# Shaping a minibinder against a STAS domain

The target is a STAS domain-containing protein from Gammaproteobacteria.

Target sequence: MSPSSNGLSGLGVSLIRVSDNQLAISGDMLFASATRLRSEGQKLIPGMADRISVDLSQVGRVGSVGISVLMCWLRMAQVLGKTLVFVNAPDDMLDVSRVSSLDTVIPFSS

Starting binder, an 86-residue miniprotein: MEELLEAVRIFLRSPNDPIFSEIARRLERRIEALLEDPKSYTRRALEVLELAFGFARLNLPPEYAEIIERFRSGVREFRERVERAE

All structures and effects described here are model-based predictions, and none was tested experimentally.

## Helix 3 and the surface around target Ser68

With Pro18Tyr/Glu50Thr/Leu58Glu installed, the binder was predicted to be inferior to its parent, the starting design. The mutant had no reliable pose. Binder Pro18 and Glu50 had only grazed the target, whereas Leu58 had lain against target Ala34, Thr35, Arg38, Ser68, Val69 and Cys72. Putting a charge on that partly nonpolar patch was the likeliest problem.

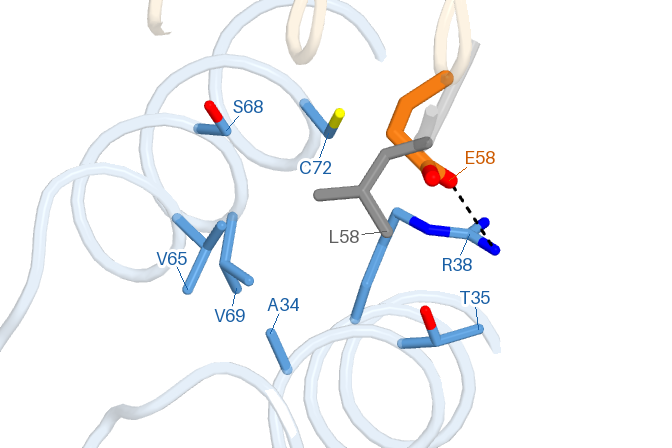
Leu58Glu near target Thr35, Arg38, Val69 and Cys72, with the old side chain gray, the new one orange and target residues blue. Throughout, dashed lines are the polar contacts of just the one model drawn; the description keeps to bonds found in a majority of the models.

Looking at Phe55Gln, the predicted binding verdict was unfavorable. The parent's ring had rested on target Ser68, Met71 and Cys72, and without it no dependable pose emerged. A polar amide was probably a poor partner for the nonpolar, sulfur-containing side chains there.

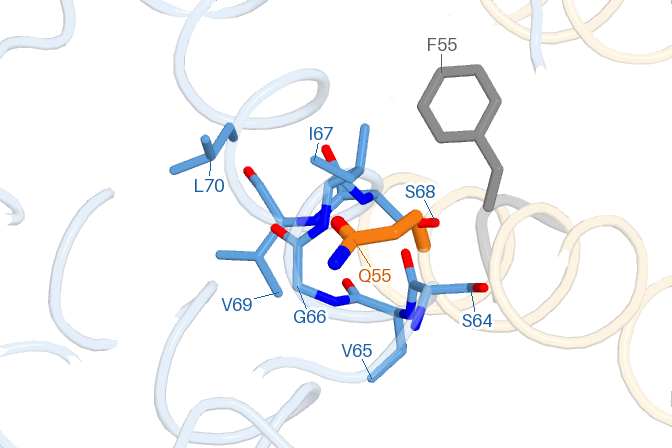
Phe55Gln, laid onto the parent's pose, near target Ile67, Ser68 and Val69.

The bottom line on Ile23Val/Val48Met/Leu58Met was poorer predicted binding. In the parent, Ile23 had touched target Met71, Leu102 and Val105, while Val48 had met target Val99 and Ser100. All three replacements were hydrophobic, yet the mutant could not be placed with confidence, suggesting that shape mattered as well as greasiness.

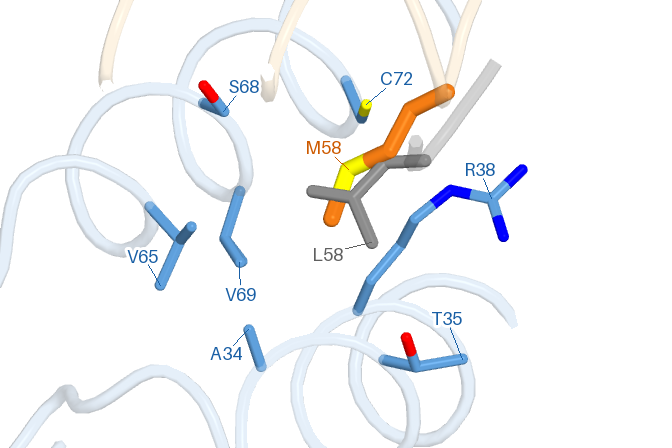
Leu58Met near target Ala34, Thr35, Arg38 and Val69.

With Phe55Arg in place, the binder was again expected to be inferior, and its pose was uncertain. Arginine offered length, but its charged tip is costly to bury. Like glutamine, it probably could not replace a ring against target Met71 and Cys72.

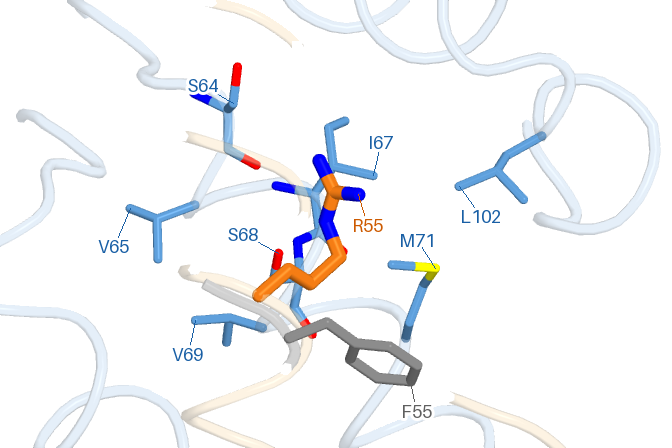
Phe55Arg, laid onto the parent's pose, near target Ser68, Met71 and Leu102.

For Ser21Arg/Phe55Ile/Arg57Glu, the computed verdict was unfavorable, with no trustworthy pose. Binder Ser21 had made no lasting contact, but Arg57 had leaned on target Phe31 and hydrogen-bonded to target Thr35. Reversing that charge or losing the ring at 55 could each have hurt.

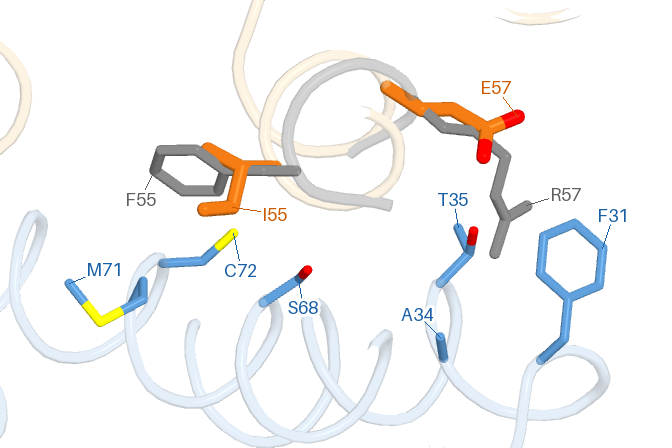
Phe55Ile and Arg57Glu near target Phe31, Thr35, Met71 and Cys72.

## Helix 2 and the region of target Arg75

Phe20Leu/Glu22Phe/Val48Phe came down to poorer predicted binding and no settled pose. Binder Phe20 had lain against target Arg75, a pairing that suits an aromatic ring, while Glu22 had only brushed target Val105. Phenylalanine at 48, like methionine earlier, may have been too bulky beside target Val99 and Ser100.

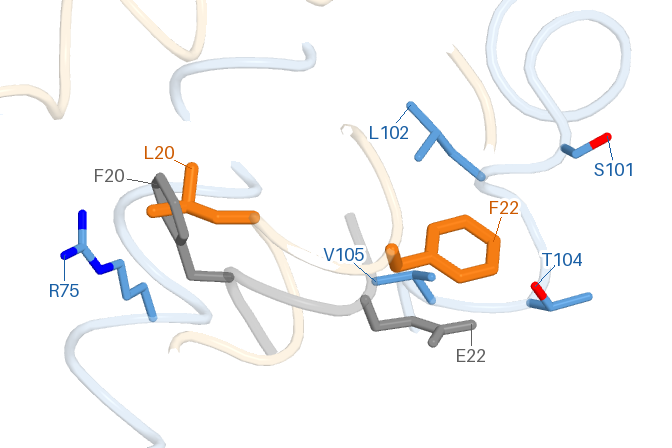
Glu22Phe and Phe20Leu near target Arg75, Leu102 and Val105.

With Ile19Trp installed, the binder was predicted to be superior, and this mutant became the parent. Isoleucine had touched target Leu74, Arg75, Gln78 and Val105. Tryptophan kept Arg75, reached Met71 and hydrogen-bonded to Gln78. A broad ring with a polar NH plausibly suited this mixed surface, even though some contacts elsewhere lapsed, including the hydrogen bond from binder Asn59 to target Arg75.

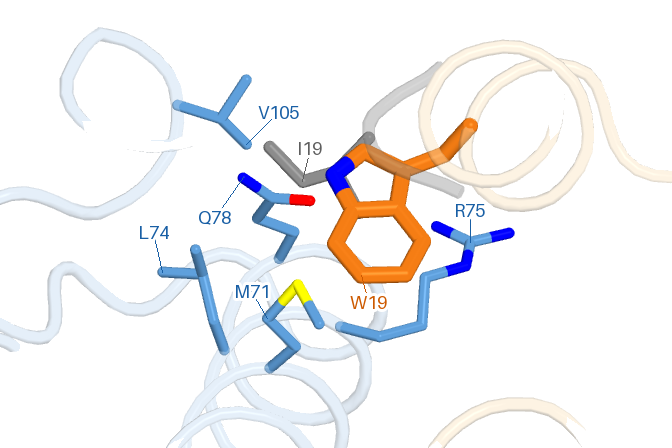
Ile19Trp near target Met71, Leu74, Arg75, Gln78 and Val105.

## Helix 3, from target Phe31 to Val99

Looking at Gly54His, the predicted verdict was favorable, and the edit was carried forward. Glycine, having no side chain, had scarcely reached target Val65 and Ser68. Histidine settled against target Phe31 and Val65, apparently filling empty space, while binder Phe53 gave up its contact with Phe31. Binder Asn59 also regained its hydrogen bond to target Arg75.

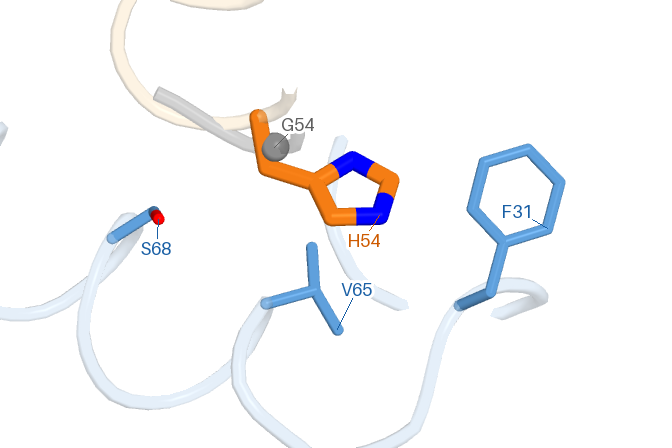
Gly54His near target Phe31, Val65 and Ser68.

The bottom line on Arg44Trp/His54Gln/Leu58Trp was much poorer predicted binding. Binder position 44 traded a salt bridge with target Asp95 for nonpolar contact, and Gln54 kept target Val65 but lost Phe31. Trp58 touched more of the target than leucine had, adding Ala34 and Val65. The extra contact evidently did not make up for the losses, and tryptophan may itself have been too large.

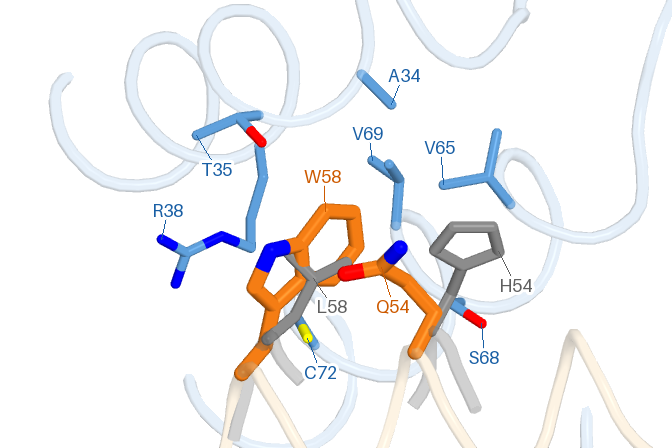
Leu58Trp and His54Gln near target Thr35, Arg38, Val65 and Val69.

With Glu47Thr/Leu51Val/Glu66Gly installed, the binder was expected to be superior, and all three edits passed to the new parent. Thr47 gave up a backbone hydrogen bond to target Ser64 but touched Val99 as well as Val96, and binder Glu50 now bonded to Ser64. Val51 kept its backbone hydrogen bond to target Ser68 while losing leucine's contacts with Ile67, Met71 and Leu102. Binder position 66 stayed clear of the target. Smaller side chains may have let the helix seat better, though the contacts did not clearly explain the gain.

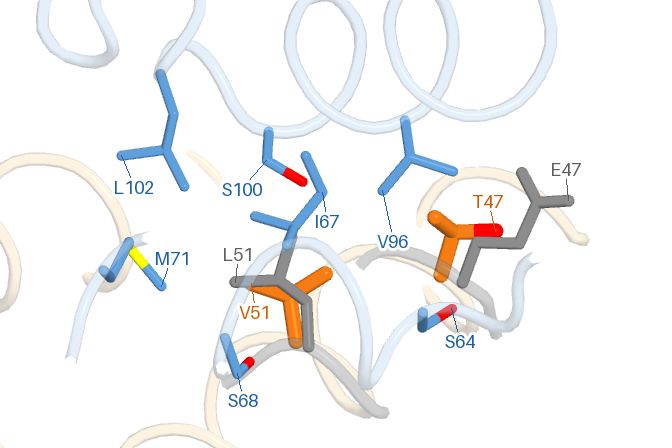
Leu51Val and Glu47Thr near target Ser64, Ile67, Ser68 and Val96.

## Both helices and the target stretch from Val99 to Val105

For Trp19Leu/Arg30Gly/Val51Leu, the computed verdict was strongly unfavorable. Leu19 no longer reached target Met71, and Gly30 lost arginine's hydrogen bond to the target Val99 backbone and its contact with Ser100. Leu51 gained contacts with target Ser64, Ile67 and Val96, but neighboring binder Thr47 and Val48 each lost some. Any of the three edits could have contributed.

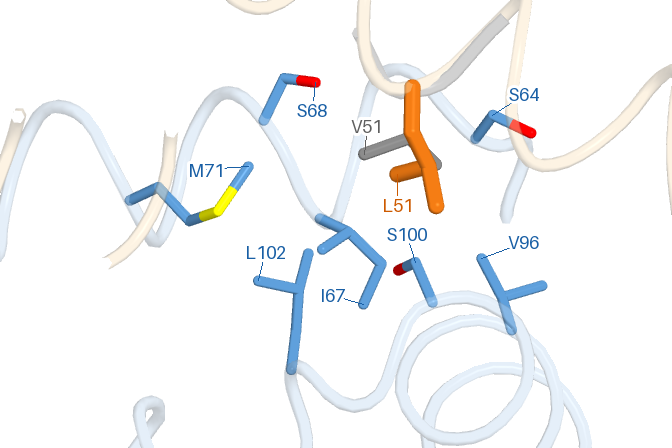
Val51Leu near target Ser64, Ile67, Ser68 and Val96.

Phe20Leu/Arg44His/Leu58Tyr amounted to poorer predicted binding. Leu20 still touched target Arg75, and His44 still touched target Val99. Tyr58 added hydrogen bonds to target Thr35 but lost Val69, while binder Arg57 slipped off target Phe31. New hydrogen bonds need not pay for the water they displace, though the contacts left the cause unclear.

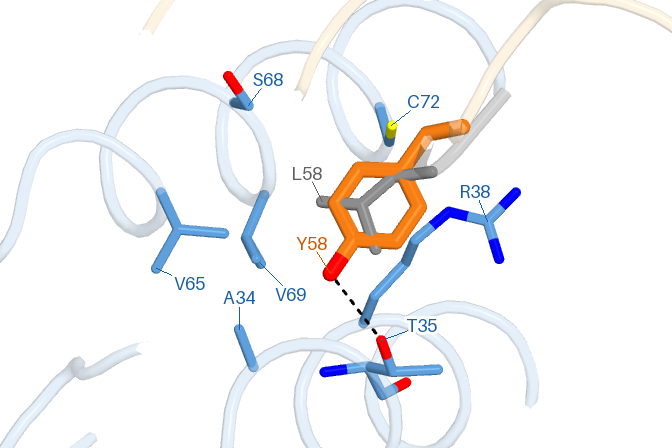
Leu58Tyr near target Thr35, Arg38, Val65 and Val69.

With Arg26Met/Arg44Asn/Phe55Tyr installed, the binder was predicted to be inferior. Met26 touched target Leu102 but gave up arginine's hydrogen bond to Thr104 and its contact with Val105, and binder Ile23 lost Leu102. Asn44 stayed on target Val99. Tyr55 kept target Met71 and added Cys72, but lost the backbone hydrogen bond to Ser68. Removing the two arginines was a plausible cause, although neither was tested alone.

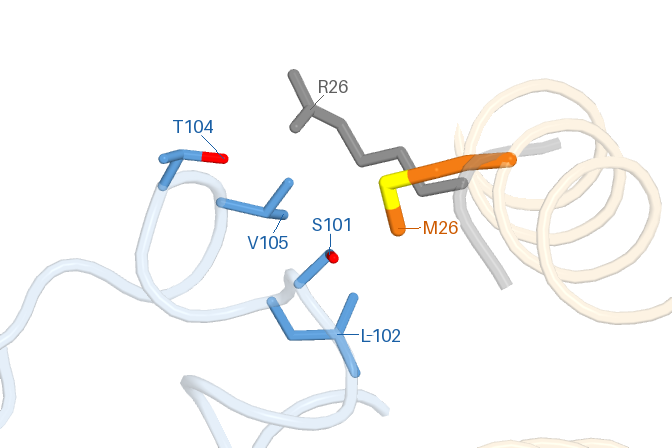
Arg26Met near target Ser101, Leu102, Thr104 and Val105.

Looking at Asp17Asn/Leu27Ile/Leu58Glu, the predicted verdict was strongly unfavorable. Neutral Asn17 lost the salt bridge to target Arg75, and Ile27 no longer reached target Leu102. Glu58 formed a salt bridge with target Arg38 but abandoned Thr35, Ser68, Val69 and Cys72. Binder residues 51 and 55 also lost their backbone hydrogen bonds to target Ser68. The new ion pair appeared to be poor compensation.

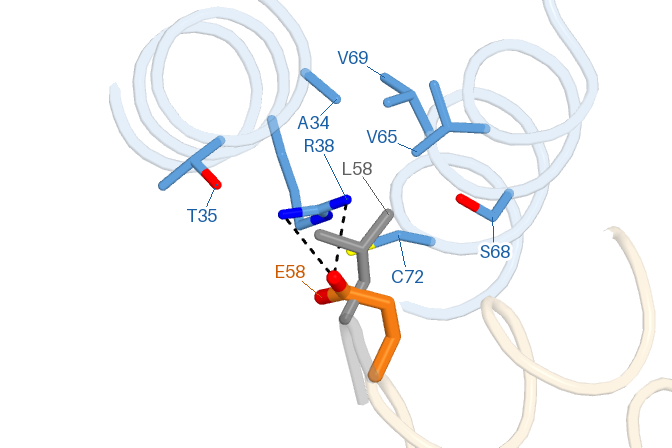
Leu58Glu near target Thr35, Arg38, Val69 and Cys72.

The bottom line on Arg30Asp was much poorer predicted binding. Arginine had hydrogen-bonded to the target Val99 backbone and rested on Ser100. Aspartate only skimmed target Ser100 and Ser101, and binder Leu27 lost target Leu102. Short and negatively charged, aspartate could not donate a hydrogen bond to a backbone carbonyl. The same missing donor may have hurt the earlier Gly30 mutant.

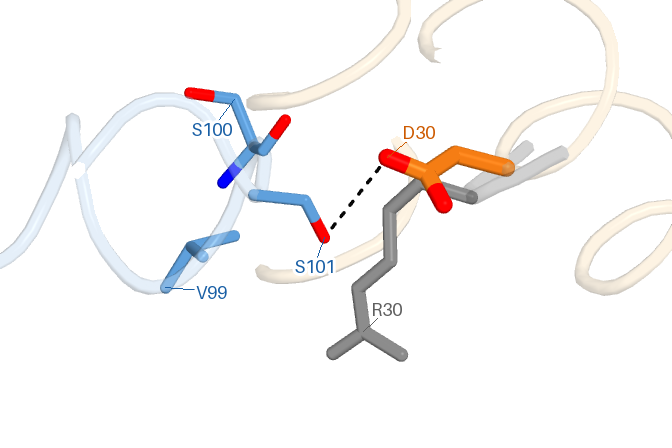
Arg30Asp near target Val99, Ser100 and Ser101.

## Helix 3 at positions 48, 55 and 58

With Val48Thr/Phe55Tyr/Leu58Phe installed, the binder was predicted to be superior, and the edits were kept. Threonine, about the size of valine, stayed on target Ser100 and added a hydrogen bond to the Val99 backbone. Tyr55 again lay against target Met71 and Cys72 without the backbone bond to Ser68. Phe58 retained leucine's packing partners and extended over target Ala34, Arg38 and Val65. Elsewhere, binder Arg30 bonded to target Ser101, and binder Val51 reached target Ile67. No edit could be credited alone, and Tyr55 had also appeared in an inferior mutant.

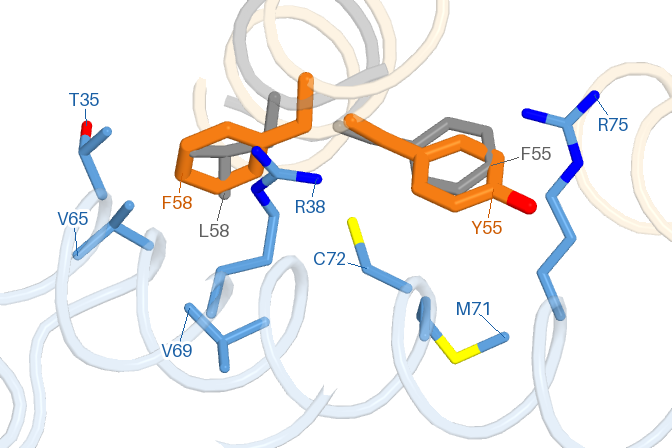
Leu58Phe and Phe55Tyr near target Arg38, Val69, Met71 and Cys72.

## The resulting complex

This last mutant was the best design overall, with a confidently modelled interface and far better predicted binding than the start. It carried Ile19Trp/Glu47Thr/Val48Thr/Leu51Val/Gly54His/Phe55Tyr/Leu58Phe/Glu66Gly.

Final binder: MEELLEAVRIFLRSPNDPWFSEIARRLERRIEALLEDPKSYTRRALTTLEVAFHYARFNLPPEYAGIIERFRSGVREFRERVERAE

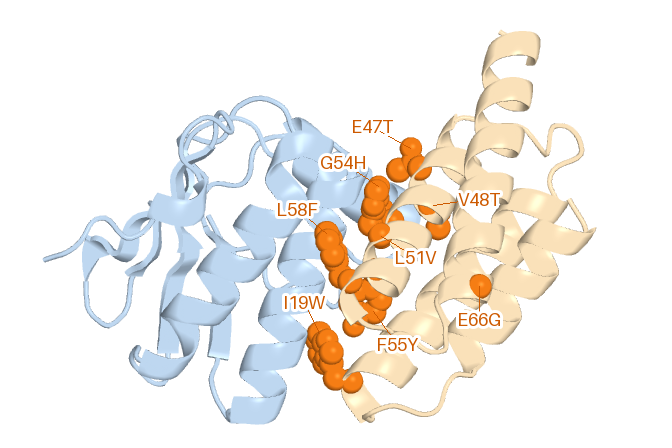
The final complex, with the target pale blue, the binder pale orange and side chains that differ from the start shown as orange spheres.

## What this target wants from a binder

The predictions favored rings at several binder positions. The clearest cases, each supported by single edits, were tryptophan at 19 against target Met71, Arg75 and Gln78, histidine at 54 against target Phe31 and Val65, and an aromatic side chain at 55 over target Met71 and Cys72. Phenylalanine at 58 suited the patch around target Val69, though that evidence came from combined edits.

They also favored a long hydrogen-bond donor, arginine, at binder position 30, facing the target Val99 backbone. Less directly, they supported keeping binder Asp17 and Phe20 at target Arg75, Ile23 and Leu27 at target Leu102, Arg26 at target Thr104, Arg44 at target Val99 and Arg57 at target Thr35. Compact threonine or valine side chains were preferred at binder positions 47, 48 and 51.

The predictions argued most clearly against glutamine or arginine at binder position 55 and aspartate at 30. Bulky residues at 48, and glutamate, methionine, tyrosine or tryptophan at 58, appeared only in inferior mutants, always alongside other edits. Throughout, the models seemed to favor a side chain that fitted its site over one that simply touched more of the target.